# Side-chain swaps in a nanobody against RNA pyrophosphohydrolase

The target is RNA pyrophosphohydrolase from Paenibacillus.

Target sequence: MEHSDKERQIIVTGGAIIRDQHNRILWQKRADSNDWGLPGGGMHAGETVEETMIREVKEETGLAVISSTLYAVYSGERLKYTYPGGDDVVFVMFIFDAVADLEDKIASDGKTLLFEDDDHESVTFVFYPIEEMNIEQINPAQRPLFEDLSQQDQQQGILRN

Starting nanobody (both chains numbered sequentially): DVQLVESGGGSVQAGGSLRLSCAASGKTSDILVMGWFRQAPGKEREGVAAGTVEYGRTYYADSVKGRFTVSLDNAENTVYLQMNSLKPEDTALYYCAAIVNYAGGILKAEYYDYWGQGTQVTVSS

A model of the two together, with the target as the first chain:
């Protein structure tokens, strides 16, 4: 029986921390699973990882990123993940602090992102205070990121292992 | 802090052109958006055009689309407004402004952190 760690597919991702005027972070909530995560996704050949983040944010949220700075790169053992279908992967997650154009994008509740055209029926985006979130509801691959964001005194370099 | 200085205003006949310039100084690395606003006597200040610094996106009020062009020269920390096909209703005091914090509305004055003193544009019929 062969060890699967050498055979794991490496997926490079670009994701974004997008904040509103109340310093809440934009989180994706799946209606059927209560699984929370930042907007983002996998890199295509020919893109920079910054371009990946911009494209995925636009595709998933409709938001135009107008500025960004690299927040951190997550890699290593903590980024191993097995999809429900059995596919074993390991992520290299590039996370950006991003500023997006939020004009007329927020629902009357003051926190939910509006969609003009709904291309993703099971996905909701909500600006949510991180101190009110529970790590067990965070996508497993993003839990190291969530821990770092939850700790105000985190003094880490760019590389997070 | 950021300082903004406009130039290029003046008087022109309807159908004419003017080019406004705005030079930024101080902590210009913090600027996310540079925009142009205008205020006619007795009216509220309104957004005209704006450009984002990092990715070069441009925004225009409906009343100026196709006539005005905003551009940024990041090397000179300068934003320009090329105004063509000017109409008497374009007469106003034009302000340069900058966003450094939060982009809740690119053409919304309440989100702009720094303002210039304004330059007068007068369009005669």
């Amino acid at each position: 029986m062969e060890h699967s760690d050498k055979e794991r597919q490496i997926i490079v991702t670009g994701g974004a921390i997008i904040r509103d005027q109340h310093n809440r972070i934009l989180w994706q909530k799946r209606a059927d699973s209560n699984d929370w995560g930042l907007p983002g996704g996998g890199m295509h050949a020919g893109e920079t990882v910054e371009e990946t983040m911009i494209r995925e944010v636009k595709e998933e949220t409709g938001l135009a990123v107008i500025s960004s700075t690299l927040y951190a790169v997550y890699s290593g053992e903590r980024l191993k993940y097995t999809y429900p279908g059995g596919d074993d992967v390991v992520f290299v997650m590039f996370i950006f602090d991003a500023v997006a154009d939020l004009e007329d994008k927020i629902a009357s509740d003051g926190k939910t992102l509006l969609f003009e055209d709904d291309d993703h029926e099971s996905v909701t985006f909500v600006f949510y205070p991180i101190e009110e979130m529970n790590i067990e509801q965070i996508n497993p691959a993003q839990r190291p990121l969530f821990e770092d964001l939850s700790q105000q005194d985190q003094q880490q370099g760019i590389l997070r292992n | 802090d950021v300082q903004l200085v406009e130039s290029g205003g003046g008087s022109v006949q309807a159908g004419g052109s003017l080019r406004l310039s705005c030079a930024a100084s101080g902590k210009t690395s913090d600027i996310l958006v540079m925009g142009w606003f205008r205020q006619a006597p007795g009216k509220e200040r309104e957004g005209v055009a704006a450009g984002t610094v990092e990715y070069g996106r441009t925004y225009y009020a409906d009343s100026v689309k196709g006539r005005f062009t905003v551009s940024l020269d990041n090397a000179e920390n300068t934003v320009y407004l090329q105004m063509n096909s000017l109409k008497p209703e374009d007469t106003a005091l034009y302000y340069c402004a900058a966003i450094v914090n939060y982009a809740g509305g690119i053409l919304k004055a309440e989100y702009y952190d720094y303002w210039g003193q304004g330059t007068q544009v007068t369009v005669s019929s």

All structures and outcomes here are computed predictions, untested by experiment.

## Candidate 1: Tyr102Gly + Lys108Asp

In the nanobody's CDR3, Tyr102 rests against target Asp20, Gln21 and Leu102, while Lys108 forms a salt bridge with target Glu103. With these swaps, the interface is predicted to weaken.

The model finds no reliable placement. Losing the ring and facing Glu103 with another acid could each contribute.

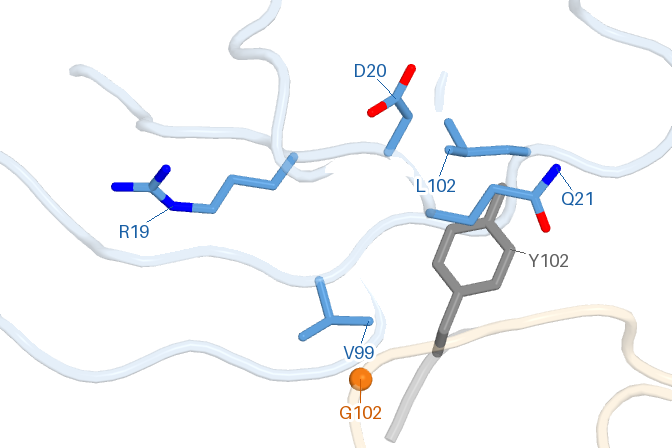
Tyr102Gly overlaid on the earlier pose near target Asp20, Gln21 and Leu102, with the old side chain gray, the new orange and target residues blue. Each close-up shows one of several predicted models, with close polar atoms joined by dashes; some don't hold up in repeat predictions, and the text doesn't count them.

## Candidate 2: Tyr102Asn + Ile106Pro

Tyr102 changes alongside CDR3's Ile106, which contacts target Asp101 and makes a backbone hydrogen bond to target Glu103. By the model's reckoning, this binds more weakly than the starting design.

The pose is uncertain. Asparagine offers less surface than tyrosine, and proline restricts the backbone and lacks an amide hydrogen, so either may be responsible.

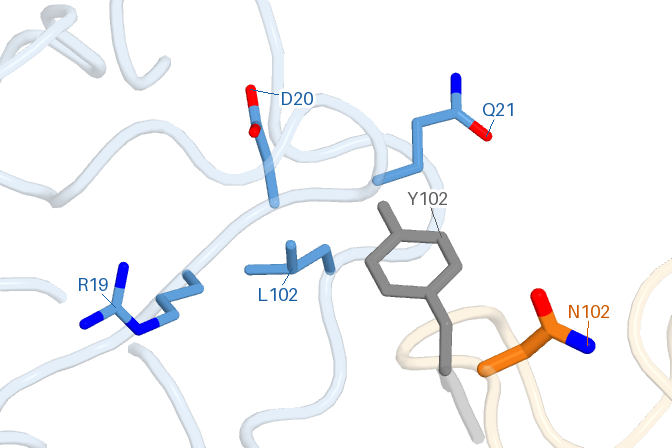
Tyr102Asn overlaid on the earlier pose near target Asp20, Gln21 and Leu102.

## Candidate 3: Gly105Tyr

Gly105 in CDR3 only grazes target Glu103. Predicted affinity rises sharply, and this becomes the working design.

The new ring lies against target Leu102 and Glu103, probably covering loop surface that glycine leaves bare. Nanobody Tyr59 gains contact with target Ile66 and Asp101, and Tyr102 gains a hydrogen bond to the backbone of target Arg19. Lys108 loses its salt bridge, which thus appears dispensable.

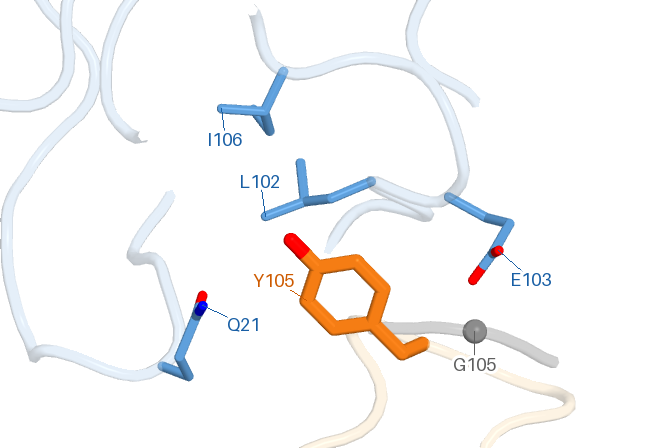
Gly105Tyr beside target Leu102 and Glu103.

## Candidate 4: Tyr55Gly + Gly104Ser

CDR2's Tyr55 hydrogen-bonds to target Glu50 and Ser68 and nestles against Ile54, Val65, Ile66 and Ser67. CDR3's Gly104 shares a backbone hydrogen bond with target Leu102. The predicted call is greatly reduced binding.

No dependable pose emerges. Removing such a well-connected ring is a likely cause, though serine might also disturb the loop.

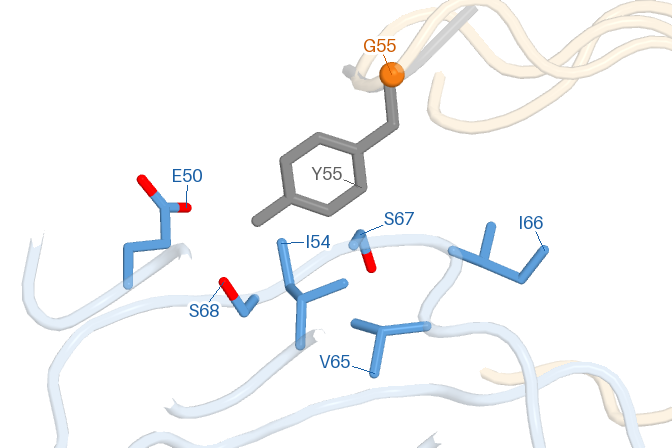
Tyr55Gly overlaid on the earlier pose near target Glu50, Ile54 and Ser68.

## Candidate 5: Glu54Tyr + Tyr102Glu

CDR2's Glu54 touches target Ser67 and hydrogen-bonds to the Ser68 backbone, close to the like-charged Glu50. Nanobody Tyr102 now hydrogen-bonds to the backbones of target Arg19 and Gln21. The modelled interface becomes much weaker.

Docking is uncertain. Both swaps put hydrogen bonds at risk, and the second brings an acid near target Asp20.

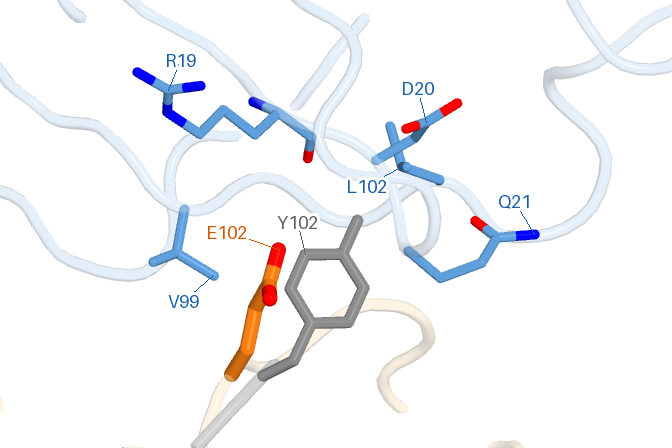
Tyr102Glu near target Arg19, Asp20 and Gln21.

## Candidate 6: Tyr55Phe

This removes only the hydroxyl through which Tyr55 bonds to target Glu50 and Ser68. The model rates it a far weaker binder than the working design.

Even with the ring retained, the nanobody has no convincing pose. That suggests the hydroxyl anchors CDR2 and hydrophobic contact alone is insufficient.

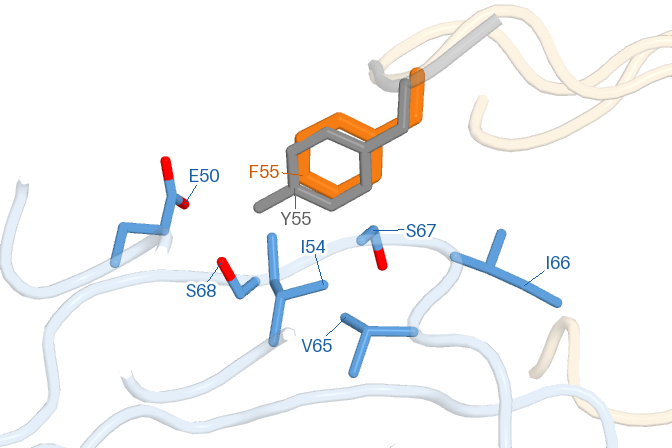
Tyr55Phe near target Glu50, Ile54 and Ser68.

## Candidate 7: Glu54Thr

Threonine replaces the acid that sits near target Glu50 and reaches the Ser68 backbone. Predicted affinity falls steeply.

The model cannot settle on a placement. Threonine may be too short to keep the hydrogen bond, which seems to matter more than relieving charge repulsion.

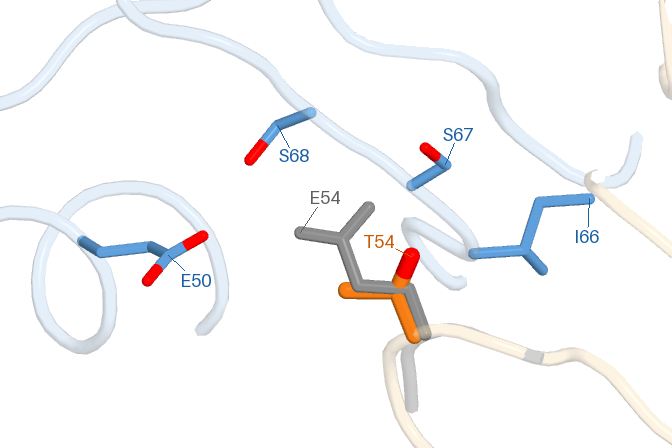
Glu54Thr near target Glu50, Ser67 and Ser68.

## Candidate 8: Arg57Val + Tyr102Glu

CDR2's Arg57 lies against target Ala64 and hydrogen-bonds to the Val65 backbone, while Tyr102 holds the target's Arg19 to Gln21 stretch. The prediction is a large loss of binding.

Again the pose is unresolved. Tyr102Glu recurs here, making it a suspect, but valine's share is unknown.

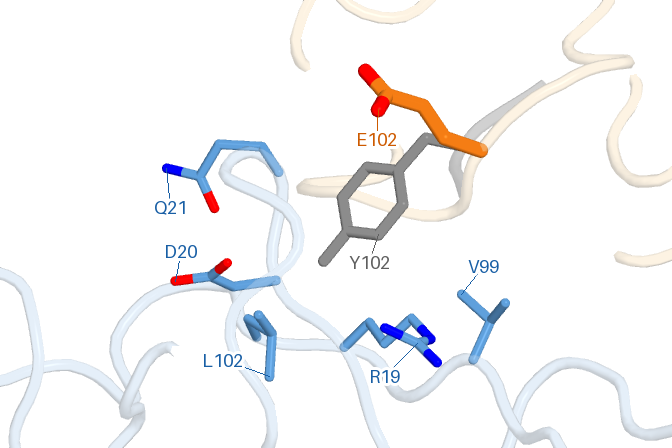
Tyr102Glu overlaid on the earlier pose near target Arg19, Asp20 and Gln21.

## Candidate 9: Tyr102Arg

Here Tyr102 changes alone, at its site against target Asp20 and Gln21. The interface is expected to weaken greatly.

No trustworthy pose results, although arginine could in principle pair with Asp20. The site probably favors tyrosine's flat ring and hydroxyl over charge, consistent with the glycine, asparagine and glutamate candidates.

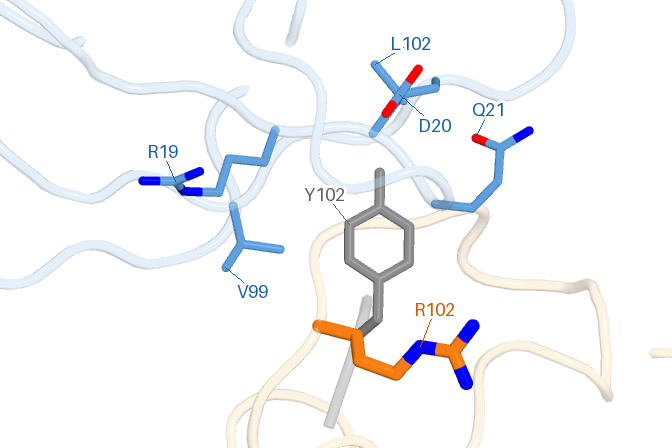
Tyr102Arg near target Arg19, Asp20 and Gln21.

## Candidate 10: Val33Leu + Tyr105Ala

CDR1's Val33 has no consistent target contact, whereas Tyr105 covers target Leu102 and Glu103. In the model, this variant binds far more weakly than the working design.

Its placement is unreliable. Losing the ring plausibly undoes the earlier gain, though leucine could also shift the nanobody's loops.

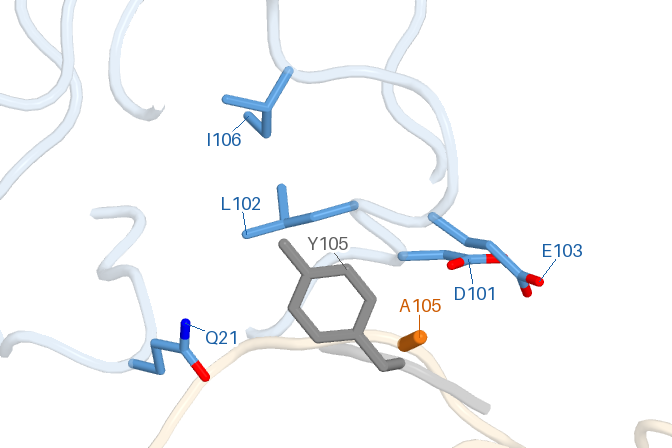
Tyr105Ala near target Leu102 and Glu103.

## Candidate 11: Tyr55Asn + Gly104Leu

These swaps revisit Tyr55, bonded to target Glu50 and Ser68, and Gly104, backbone partner of target Leu102. Predicted affinity drops a long way.

No clear pose is found. Asparagine is polar but probably lacks tyrosine's reach, and leucine may crowd the loop. Gly104 has changed only alongside Tyr55, so its own importance stays uncertain.

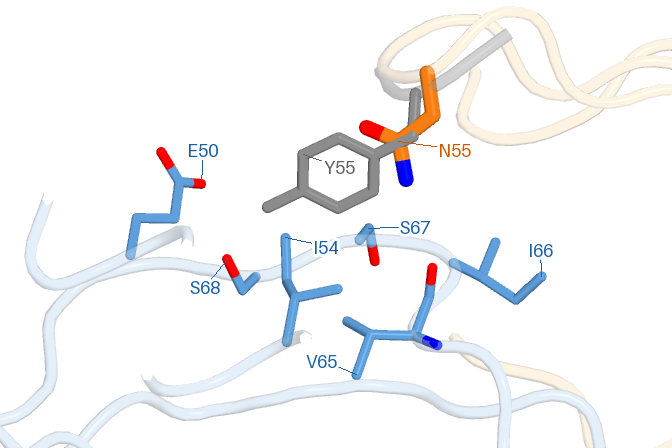
Tyr55Asn overlaid on the earlier pose near target Glu50, Ile54 and Ser68.

## Candidate 12: Tyr59Ala + Ala103Tyr

CDR2's Tyr59 leans on target Ile66 and Asp101, and CDR3's Ala103 brushes target Ile66, Val99 and Ala100. The computed verdict is much poorer binding.

The model cannot dock it with confidence. One swap removes contact surface, and the other may force a ring into too little space.

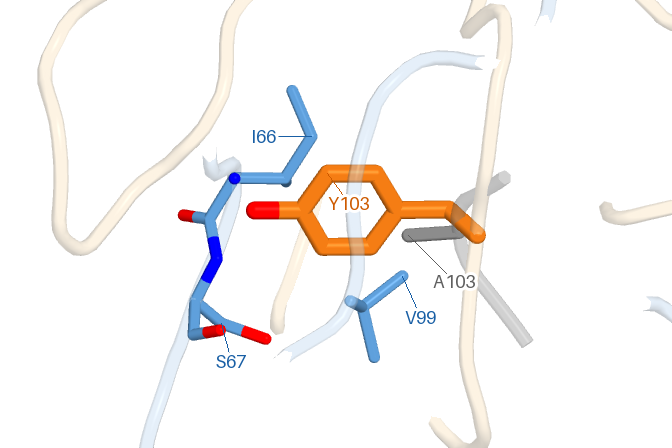
Ala103Tyr overlaid on the earlier pose near target Ile66, Ser67 and Val99.

## Candidate 13: Arg57Tyr + Tyr59Phe

Arg57 contacts target Ala64 and Val65, and Tyr59 contacts target Ile66 and Asp101. Under these swaps, the predicted interface is weaker.

Tyr57 moves against target Ile66 without arginine's backbone hydrogen bond, and Phe59 retains only Asp101. The new ring may displace its neighbor, or the missing hydroxyl may matter.

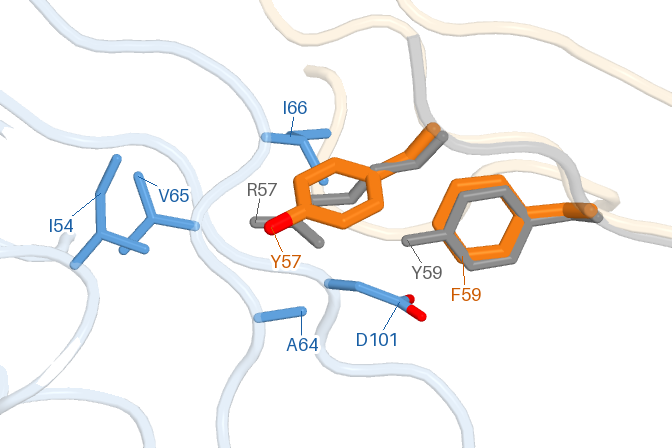
Arg57Tyr + Tyr59Phe near target Ala64, Val65, Ile66 and Asp101.

## Candidate 14: Arg57Leu + Lys108Arg

Arg57 still bonds to the target's Val65 backbone, while Lys108 now only skims target Glu103. The model judges this a stronger binder, and both swaps join the working design.

Leu57 lightly touches target Ala64, Val65 and Ile66, and Arg108 restores the salt bridge to Glu103. Arginine's reach and leucine's fit with a nonpolar patch may both help. Either way, the hydrogen bond at position 57 appears expendable.

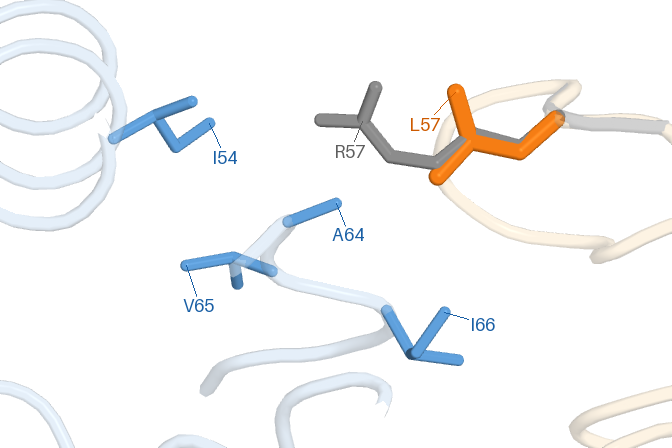
Arg57Leu beside target Ala64, Val65 and Ile66.

## Candidate 15: Leu32Ile + Ile106Val

CDR1's Leu32 grazes target Ser67, and Ile106 now sits against target Ile66. Predicted affinity goes up, and both swaps are kept.

Ile32 brushes target Ile66 and Ser67, Val106 touches Ile66 only faintly, and nanobody Tyr59 loses its Ile66 contact. These contacts do not explain the gain.

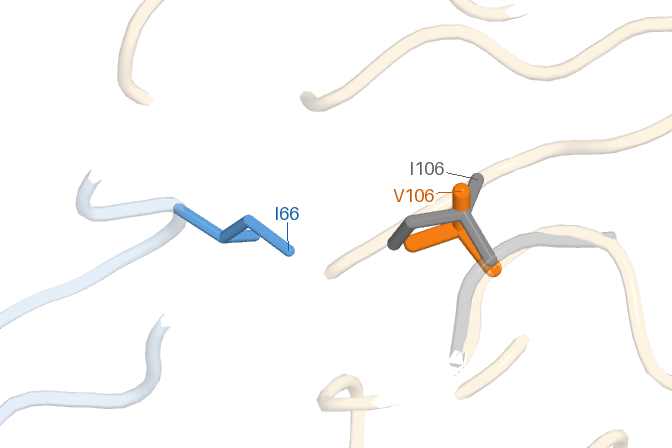
Ile106Val beside target Ile66.

## What the predictions favor for this target

The best design is candidate 15, carrying Leu32Ile + Arg57Leu + Gly105Tyr + Ile106Val + Lys108Arg. It has a confidently modelled interface and is predicted to bind far better than the start.

Final nanobody: DVQLVESGGGSVQAGGSLRLSCAASGKTSDIIVMGWFRQAPGKEREGVAAGTVEYGLTYYADSVKGRFTVSLDNAENTVYLQMNSLKPEDTALYYCAAIVNYAGYVLRAEYYDYWGQGTQVTVSS

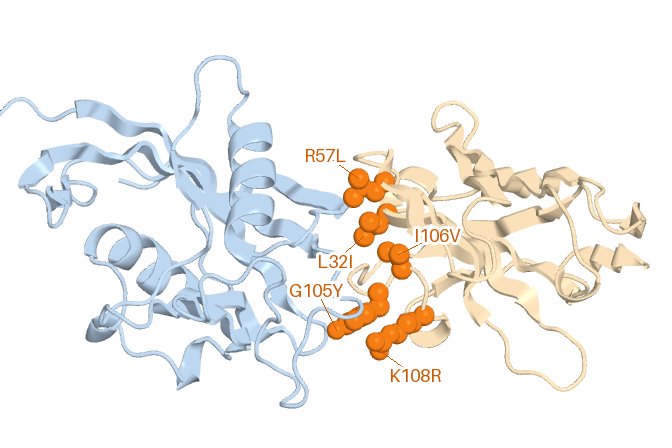
The final complex, with the target pale blue, the nanobody pale orange and side chains that differ from the start as orange spheres.

The predictions favor tyrosines at three nanobody positions: 55, bonding to target Glu50 and Ser68; 102, against target Arg19 to Gln21; and 105, covering target Leu102 and Glu103. They also favor keeping Glu54 for the target's Ser68 backbone, despite the nearby acid.

Support is less direct for Leu57 by the target's nonpolar strand edge, Arg108 opposite target Glu103, and Ile32 and Val106 near target Ile66, since these arrive in pairs. The same caution applies to retaining nanobody Tyr59, Ala103 and Gly104.

The changes to avoid, on these predictions, are removing Tyr55's hydroxyl, shortening Glu54, putting a charge at position 102 and shrinking any of the three main tyrosines.